# Mutating an antibody Fv against hydroxymyristoyl-ACP dehydratase

The starting design was an antibody Fv whose heavy-chain loops lay across a largely hydrophobic patch on its target, hydroxymyristoyl-ACP dehydratase. All structures and binding outcomes here came from computation, and none was measured.

Target sequence: MKLPRVIRSHYQSHQAELELELPPELLWFEGHFPGHPVLPGVVQIHWALHFATSGLGVAGQFLALERVKFQQLVLPGSRLHLQLEHLADAGQLLFHYRNDEGSVASGRIDLGPAP

Starting design: VH: QVQLVQSGAEVKKPGSSVKVSCKASGGIIILYLISWVRQAPGQGLEWMGWINSLLGGKNYAQKFQGRVIITADESSNTAYMELNSLKSEDTAVYYCAKRPLAGDNGDDEDYPFVNIIWGQGTMVTVSS VL: DIVLTQTPLSLPVSLGDQASISCRSSQSVLDSNGNNNLHWYLQKPGQSPKLLIYKVSNRASGVPDRFSGSGSGTDFTLKISRVEAEDLGVYFCSQELRGNIYTFGAGTKLELK

Backbone model:
Amino acid sequence: MKLPRVIRSHYQSHQAELELELPPELLWFEGHFPGHPVLPGVVQIHWALHFATSGLGVAGQFLALERVKFQQLVLPGSRLHLQLEHLADAGQLLFHYRNDEGSVASGRIDLGPAP
Amino acid sequence: QVQLVQSGAEVKKPGSSVKVSCKASGGIIILYLISWVRQAPGQGLEWMGWINSLLGGKNYAQKFQGRVIITADESSNTAYMELNSLKSEDTAVYYCAKRPLAGDNGDDEDYPFVNIIWGQGTMVTVSS
Amino acid sequence: DIVLTQTPLSLPVSLGDQASISCRSSQSVLDSNGNNNLHWYLQKPGQSPKLLIYKVSNRASGVPDRFSGSGSGTDFTLKISRVEAEDLGVYFCSQELRGNIYTFGAGTKLELK
């Protein structure tokens, strides 16, 4: 299991909001780290790209990260709200993960031409 | 602690191909931005390209575009660099290098983004 | 494309000398966060490069304070206040651009007279 469970989603032409649940069975909790399972930051970026591709029709190849911040550890069983915004003219995808305690992770993903 | 271990030295003929492997231990290679850099004898460093398999990103230096293929395999935890149509000028030590892709310090000024872990290097000799 | 030009290419020294190595960039190395992503590496024979200085002036972990970096605009300098035997080798400047593109200087060989 490599993707979170989607509880709710709302897609618009350039924006999306998703409510996600992270089952303890997610592959990404194995070995990261023994005794202290934590979701890798790059997996959060991967999920943002995945949902943007599948739900907003964002095309383009990952090129770089800008202004990425990780403000809370993400544990098994967590619930996350994910906000996405596609800035097509800039070739960027903005992502913001939140929970009841506030901001979890945020940043910008630079996209190049589609392969 | 992550370590990168590369395949052994190779001797190749002009016109053939070489595929150098870079195996991660103590980490998960598809999470990383893996760069390939080479160094000809007595010369400087030359960046060839990078891959991040999880995010589906790769980029090749223009000089190597069309000759280089960089891949990563999750099941073997190994990255690869394949260089085709070899010439004597391709004689070099080839390095893989890992950079943290996303910092855990929560700041754009994060020092770990520049802290690179290098493989030991793989000598490739191209001779007739 | 950014070109990094190092001078000198060879720097013969005696132990205890001061040493100074220049790196000039053909374009600004400023990123969108206002950082100059200009770094210095030391490579000893038969070894992979080791990070020495990052973002112009910050010493990497375990690097002695006899190493210092400075610079502004497109001109950057690495200084060694008193050269020791373990400092001998080839010094490279490097920079990283948006899209994770790397360029390197040609290197400066620090060697005994």

Numbering runs sequentially along each chain, not by an antibody scheme. Binder residues are labelled heavy or light, and all others belong to the target.

In CDR-H1, heavy Ile30 and Leu31 rested on the target's Trp28. In CDR-H2, heavy Leu54 and Leu55 covered the helix bearing Val42 and His46, while heavy Trp50 lay against Phe62 and Leu63. Heavy Leu101 of CDR-H3 reached Val42, Phe62 and Leu65.

Polar contacts bordered this patch. Salt bridges joined heavy Glu74 to Lys2 and light Arg98 to Asp110, and hydrogen bonds linked light Ser32 to Glu66 and light Asn100 to the Leu63 backbone.

## Heavy L54F+G56N+A102Q

This variant scored about level with the start, which remained the current lead. Heavy Phe54 kept the leucine's packing partners but lost its backbone hydrogen bond to His46, and heavy Asn56 stayed peripheral. Heavy Gln102, reaching further than alanine, packed against Leu65 and Val68 and bonded to the Arg67 and Val68 backbone. The pose shifted, bringing heavy Tyr111 onto Phe70 and Leu73 and taking heavy Leu55 off Leu49. Gains and losses may have cancelled.

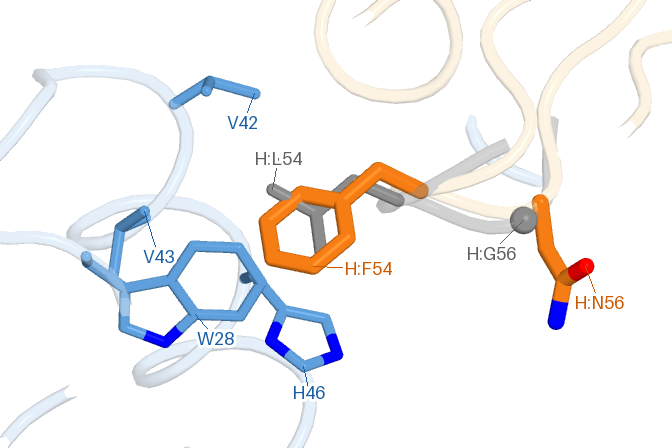
Heavy L54F and G56N are shown with Trp28, Val42, Val43 and His46, with old side chains gray, new ones orange and target residues blue. The close-ups each come from a single predicted structure, whose polar contacts are dashed; the text counts only contacts that most of the models share.

## Heavy L101V+D107L and light G99H

These mutations were expected to hurt. Valine is a carbon shorter than leucine, and heavy Val101 lost Val42 and Phe62 and only grazed Leu65. Heavy Leu107 found Leu73, while light His99 added little. Heavy Trp50 also left Leu63, and light Ser32 lost its bond to Glu66. Thinner central packing was a plausible cause.

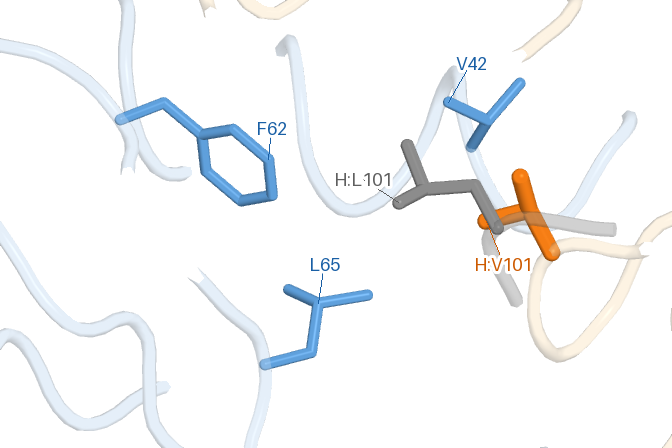
Heavy L101V is shown with Val42, Phe62 and Leu65.

## Heavy L54W+L55V

The pair was far inferior by the score. The two leucines had covered Trp28, Phe62 and the helix from Val42 to Leu49. The variant could not be placed reliably, so its contacts were unknown. A bulky indole beside a shorter, beta-branched valine may have fitted that surface poorly.

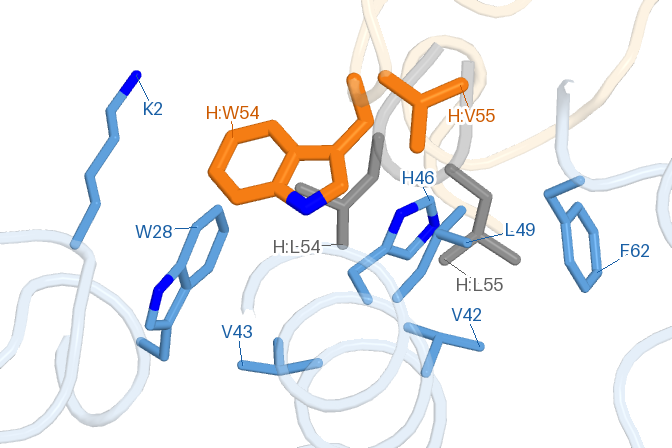
Heavy L54W and L55V appear with target residues including Trp28, Val42, His46 and Phe62.

## Heavy L31S+L55N+G56A

This combination was expected to hurt greatly, and its position on the target was uncertain. Heavy Leu31 had touched Trp28, Pro40 and Val42, and heavy Leu55 had sat between the helix and Phe62. Polar replacements probably suited these surfaces badly, since burying them sacrifices hydrogen bonds to water. Any effect of heavy G56A could not be separated.

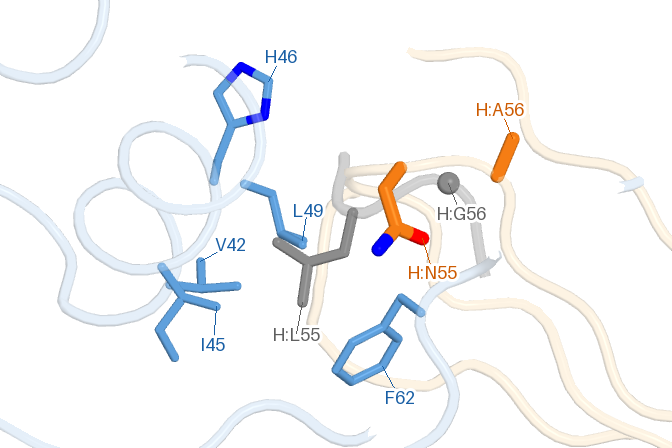
Heavy L55N and G56A are overlaid on the earlier pose, with Val42, Ile45, His46, Leu49 and Phe62.

## Heavy L101V+G106P

By the score, this variant was inferior to the start. Heavy Val101 held Val42 but gave up Phe62 and Leu65. Heavy Pro106 met Leu73, whereas the glycine had only brushed Phe70. The contacts of heavy Trp50 with Leu63 and light Ser32 with Glu66 disappeared again, which cast suspicion on the shared valine.

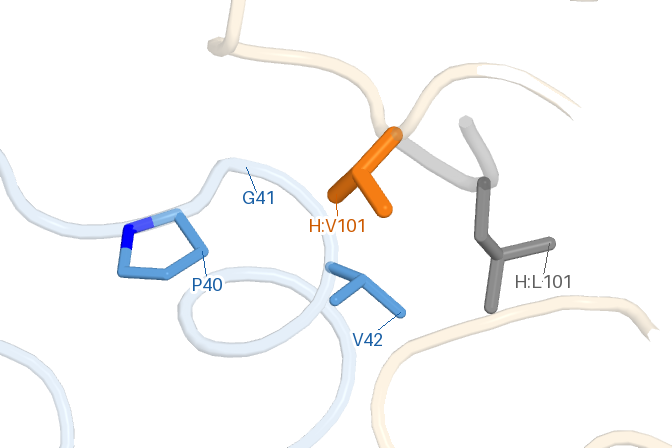
Heavy L101V is drawn with Pro40, Gly41 and Val42, the old binder superimposed on the new pose.

## Heavy G56R+G103P+G106P

This variant was superior by the score and became the current lead. Where glycines had skimmed Phe70, heavy Pro103 now packed against its ring and heavy Pro106 lay along Gln71, Gln72 and Leu73. Heavy Asp107 gained a backbone-to-backbone hydrogen bond with Phe70, while heavy Arg56 remained at the fringe of Gln61 and Phe62.

Proline offers a nonpolar ring and restricts the backbone, so it may have held CDR-H3 in a suitable shape. All three mutations were carried forward, their separate contributions unresolved.

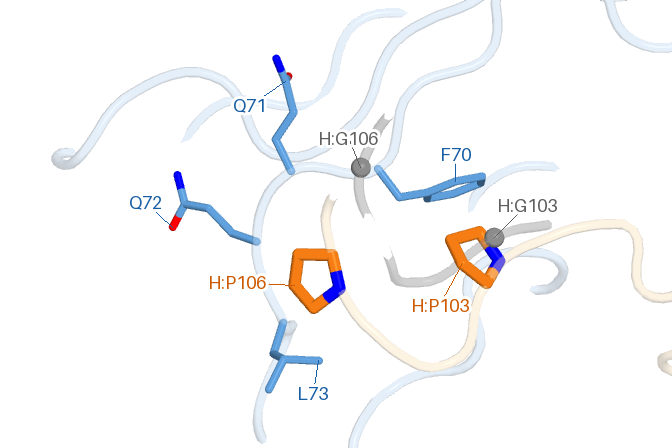
Heavy G103P and G106P are drawn with Phe70, Gln71, Gln72 and Leu73, the old binder superimposed on the new pose.

## Heavy D104Y+D107L

Replacing these aspartates was expected to hurt. In the current lead, heavy Asp104 touched Phe33, but the tyrosine found no lasting partner. Heavy Leu107 reached Leu73 and lost the backbone bond to Phe70. Heavy Pro106 also left Gln72, and light Asn100 lost its bond to Leu63. The added hydrophobic surface apparently did not repay these losses.

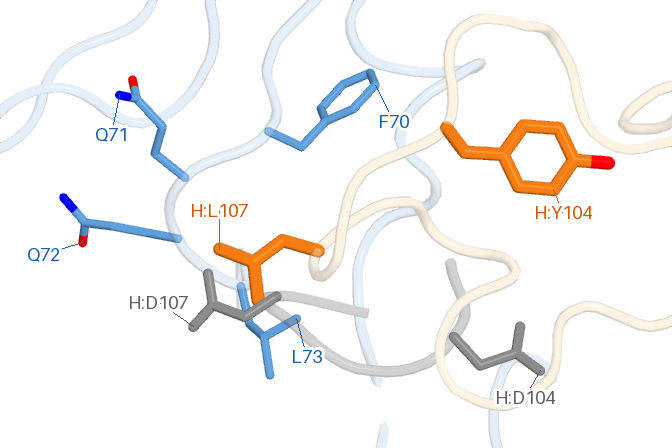
Heavy D104Y and D107L appear with Phe70 through Leu73, the old binder overlaid on the new pose.

## Heavy L31I+Y111M and light R98K

The score rated this variant inferior to the current lead. Heavy Ile31 kept Trp28 and Val42 but missed Pro40, and heavy Met111 lost the tyrosine's faint touch on Phe70. Light Lys98 still met Asp110 but lacked arginine's salt bridges to it and Glu66, suggesting that the broad guanidinium group mattered beyond its charge. Heavy Asp104 gained hydrogen bonds to His32 and Gly41, but CDR-H3 lost packing on Gln72 and Leu73 and its bond to Phe70.

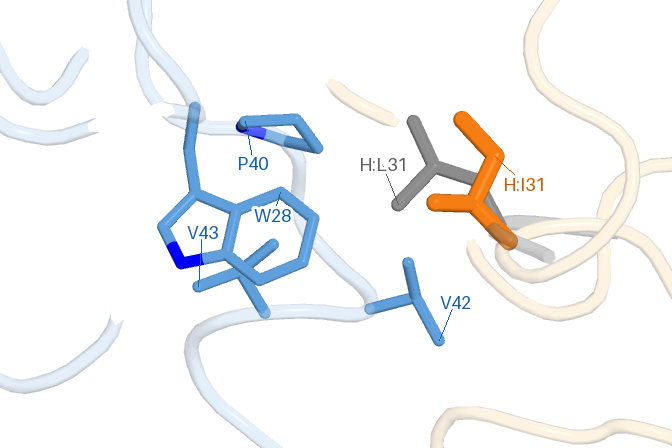
Heavy L31I is shown with Trp28, Pro40, Val42 and Val43.

## Heavy L101N+A102I

Together these mutations were expected to hurt badly. Heavy Ile102 added Val42, Ile45 and Leu65 to alanine's contacts with Gly41 and Phe70, but polar heavy Asn101 retained none of the leucine's packing. Heavy Leu31, Trp50 and Leu54 lost contacts too. Extra bulk next door seemingly could not replace the leucine, and may have displaced the other loops.

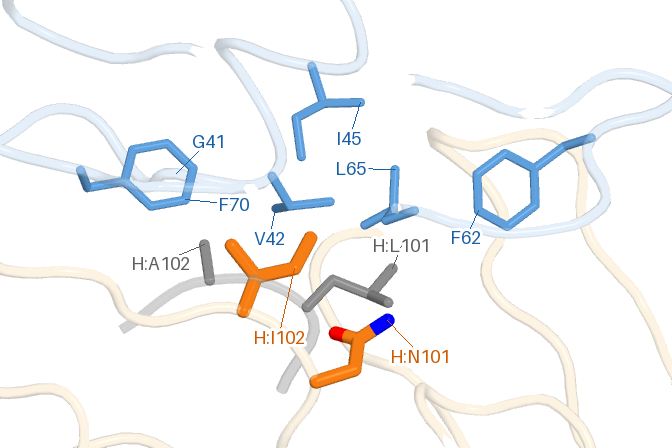
Heavy L101N and A102I appear with Gly41, Val42, Ile45, Phe62, Leu65 and Phe70.

## Heavy L54W+L55I

This pair proved far inferior by the score and yielded no dependable pose. Isoleucine preserved the size of heavy Leu55, so lost volume there could not explain both tryptophan variants. Heavy Trp54 may have crowded the helix, or beta-branching at heavy position 55 may have been unsuitable. Neither was tested alone.

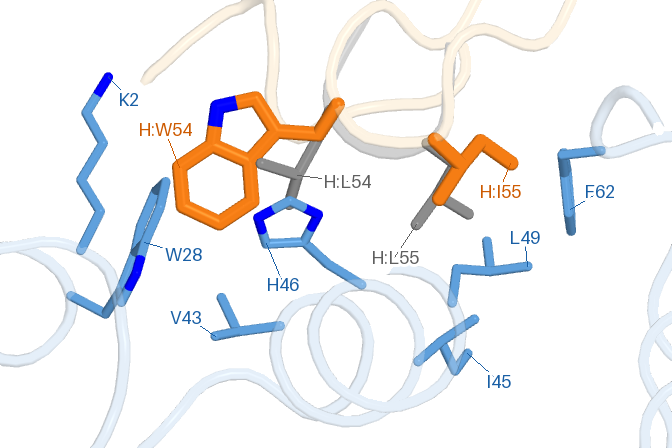
Heavy L54W and L55I are overlaid on the earlier pose, with target residues including Trp28, His46, Leu49 and Phe62.

## Heavy L31F+F113Y

These mutations were expected to help, and both entered the current lead. Heavy Phe31 touched Trp28, Pro40 and Val42, just as leucine had, and heavy position 113 made no persistent target contact before or after. The contacts therefore did not explain the gain. An aromatic face may have fitted the tryptophan and proline rings better, though heavy Tyr113 could have acted within the antibody.

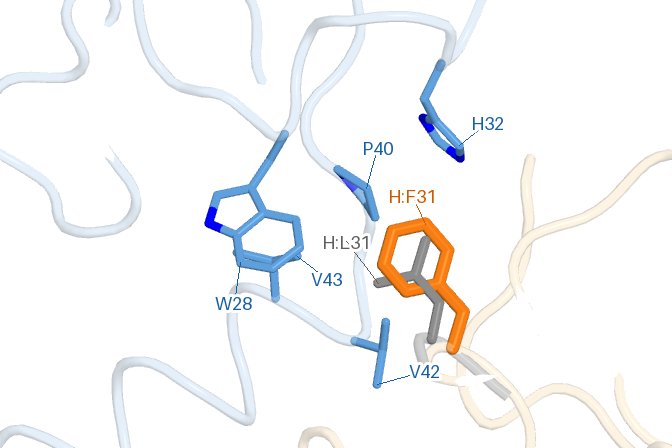
Heavy L31F is shown with Trp28, His32, Pro40, Val42 and Val43.

## Heavy P103H and light S32D+N100Q

Against the new current lead, this variant was far inferior by the score. Heavy His103 only grazed Phe70, where proline had packed. Light Asp32 put a negative charge beside Glu66, and the longer light Gln100 lost asparagine's hydrogen bond to Leu63. CDR-H3 also lost packing on Gly41, Gln71 and Gln72. Any of the three mutations could have contributed.

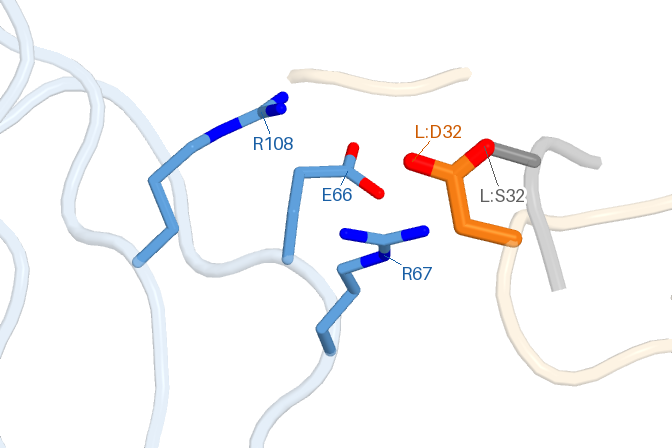
Light S32D is drawn with Glu66, Arg67 and Arg108, the old binder superimposed on the new pose.

## Heavy L33N and light G99Y

This pairing was expected to hurt. Heavy Asn33 brushed Phe62, where leucine had made no steady contact, and light Tyr99 packed against Leu63 and Asp110 as glycine had not. Despite some gains elsewhere, light Arg98 stopped packing on Asp110, heavy Ala102 left Gly41, and heavy Asp107 lost its bond to Phe70. The new contacts may have displaced more useful ones.

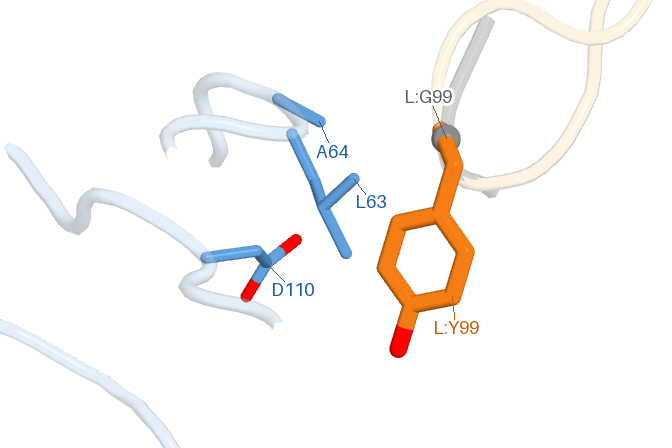
Light G99Y is shown with Leu63, Ala64 and Asp110.

## Heavy G57P and light G99Y

The variant came out inferior by the score. Both glycines had scarcely met the target. Now heavy Pro57 rested on Phe62, and light Tyr99 packed against Leu65 and Val68 with a backbone bond to Leu65. The pose shifted, adding some contacts but separating heavy Trp50 from Leu63, heavy Leu54 from Val42 and heavy Leu55 from Leu49. Both light G99Y variants suggested that a large ring there unsettled existing packing.

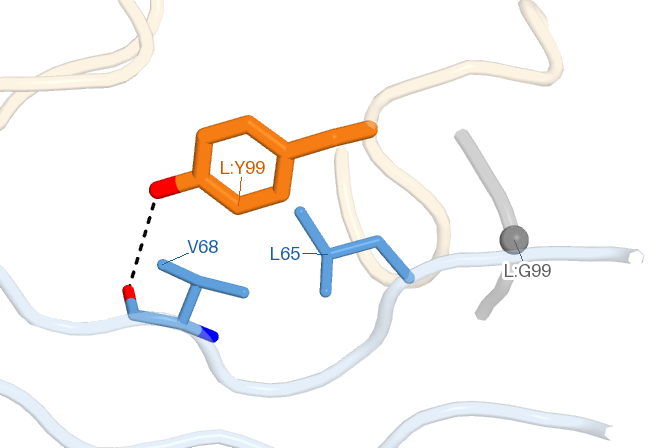
Light G99Y appears with Leu65 and Val68, the old binder overlaid on the new pose.

## Heavy R56T+L101Y+D107N

These mutations were expected to hurt severely. Heavy Tyr101 kept the leucine's contacts with Val42 and Leu65 and added Phe62, heavy Thr56 stayed marginal, and heavy Asn107 lost the backbone bond to Phe70. The contacts hardly accounted for so large a drop, although fitting tyrosine's ring and hydroxyl into a nonpolar site may have been costly.

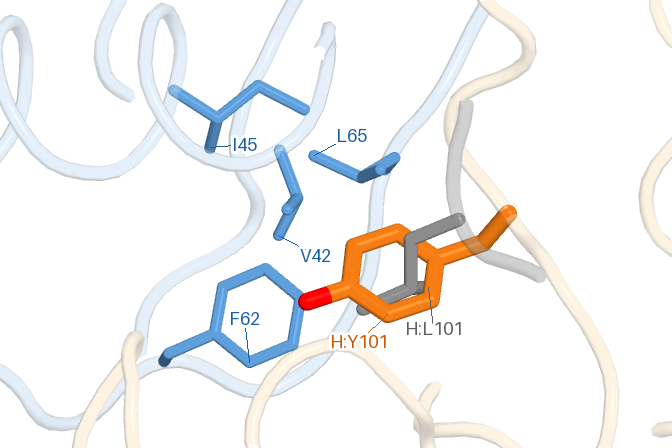
Heavy L101Y is shown with Val42, Ile45, Phe62 and Leu65.

## Heavy W50M and light S32R

By the score, this variant was far inferior, and the current lead stood. Unlike serine, light Arg32 formed salt bridges with Glu66 and Asp110, but it also approached the positive Arg108. Heavy Met50 merely grazed Leu63, whereas tryptophan had covered both it and Phe62, and heavy Asp107 lost its bond to Phe70. Lost packing and charge repulsion may have outweighed the new bridges.

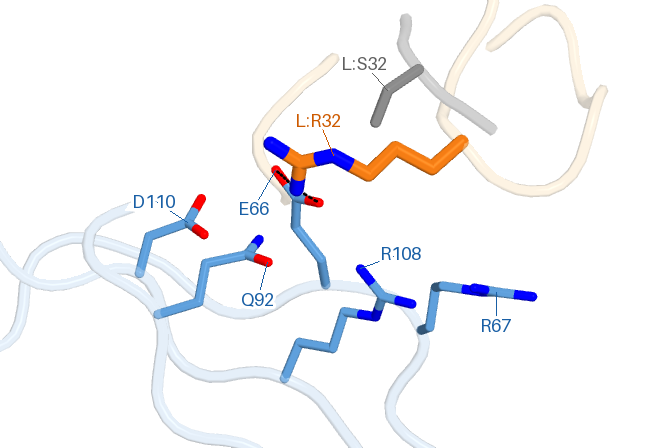
Light S32R is shown with Glu66, Arg67, Gln92, Arg108 and Asp110.

## The final design: heavy L31F+G56R+G103P+G106P+F113Y

The best design carried these five mutations with an unchanged light chain. It was far superior to the start by the score, and its interface was predicted with confidence.

Final sequence: VH: QVQLVQSGAEVKKPGSSVKVSCKASGGIIIFYLISWVRQAPGQGLEWMGWINSLLRGKNYAQKFQGRVIITADESSNTAYMELNSLKSEDTAVYYCAKRPLAPDNPDDEDYPYVNIIWGQGTMVTVSS VL: DIVLTQTPLSLPVSLGDQASISCRSSQSVLDSNGNNNLHWYLQKPGQSPKLLIYKVSNRASGVPDRFSGSGSGTDFTLKISRVEAEDLGVYFCSQELRGNIYTFGAGTKLELK

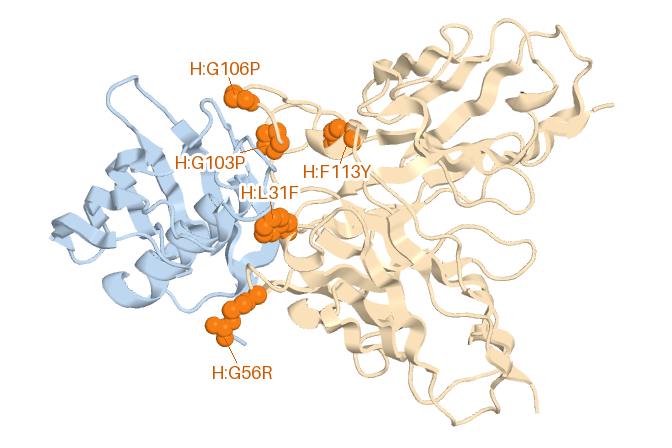
The final complex is shown with the target pale blue, the binder pale orange and side chains that differ from the start as orange spheres.

## What this target wants from a binder

The predictions favored closely fitted hydrophobic side chains over Trp28, the Val42 helix and the Phe62 strand: leucines at heavy positions 54, 55 and 101, flanked by heavy Ile30, Phe31 and Trp50. Phenylalanine appeared tolerable at heavy position 54, but every other variant that replaced one of these leucines fared worse, whether the substitute was shorter, bulkier, differently branched or polar.

Along Phe70 to Leu73, they favored heavy Pro103 and Pro106, with the backbone of heavy Asp107 bonded to Phe70. At the polar edge, they favored keeping light Arg98 against Glu66 and Asp110, and light Asn100 on the Leu63 backbone. Heavy Glu74 at Lys2 and light Asn33 at Arg67 completed the rim but were never varied.

Because mutations always came in groups, each preference remained an inference. With that caution, the predictions argued against either charge at light position 32, large rings at light position 99, and new contacts gained at the expense of the central packing or the Phe70 backbone bond.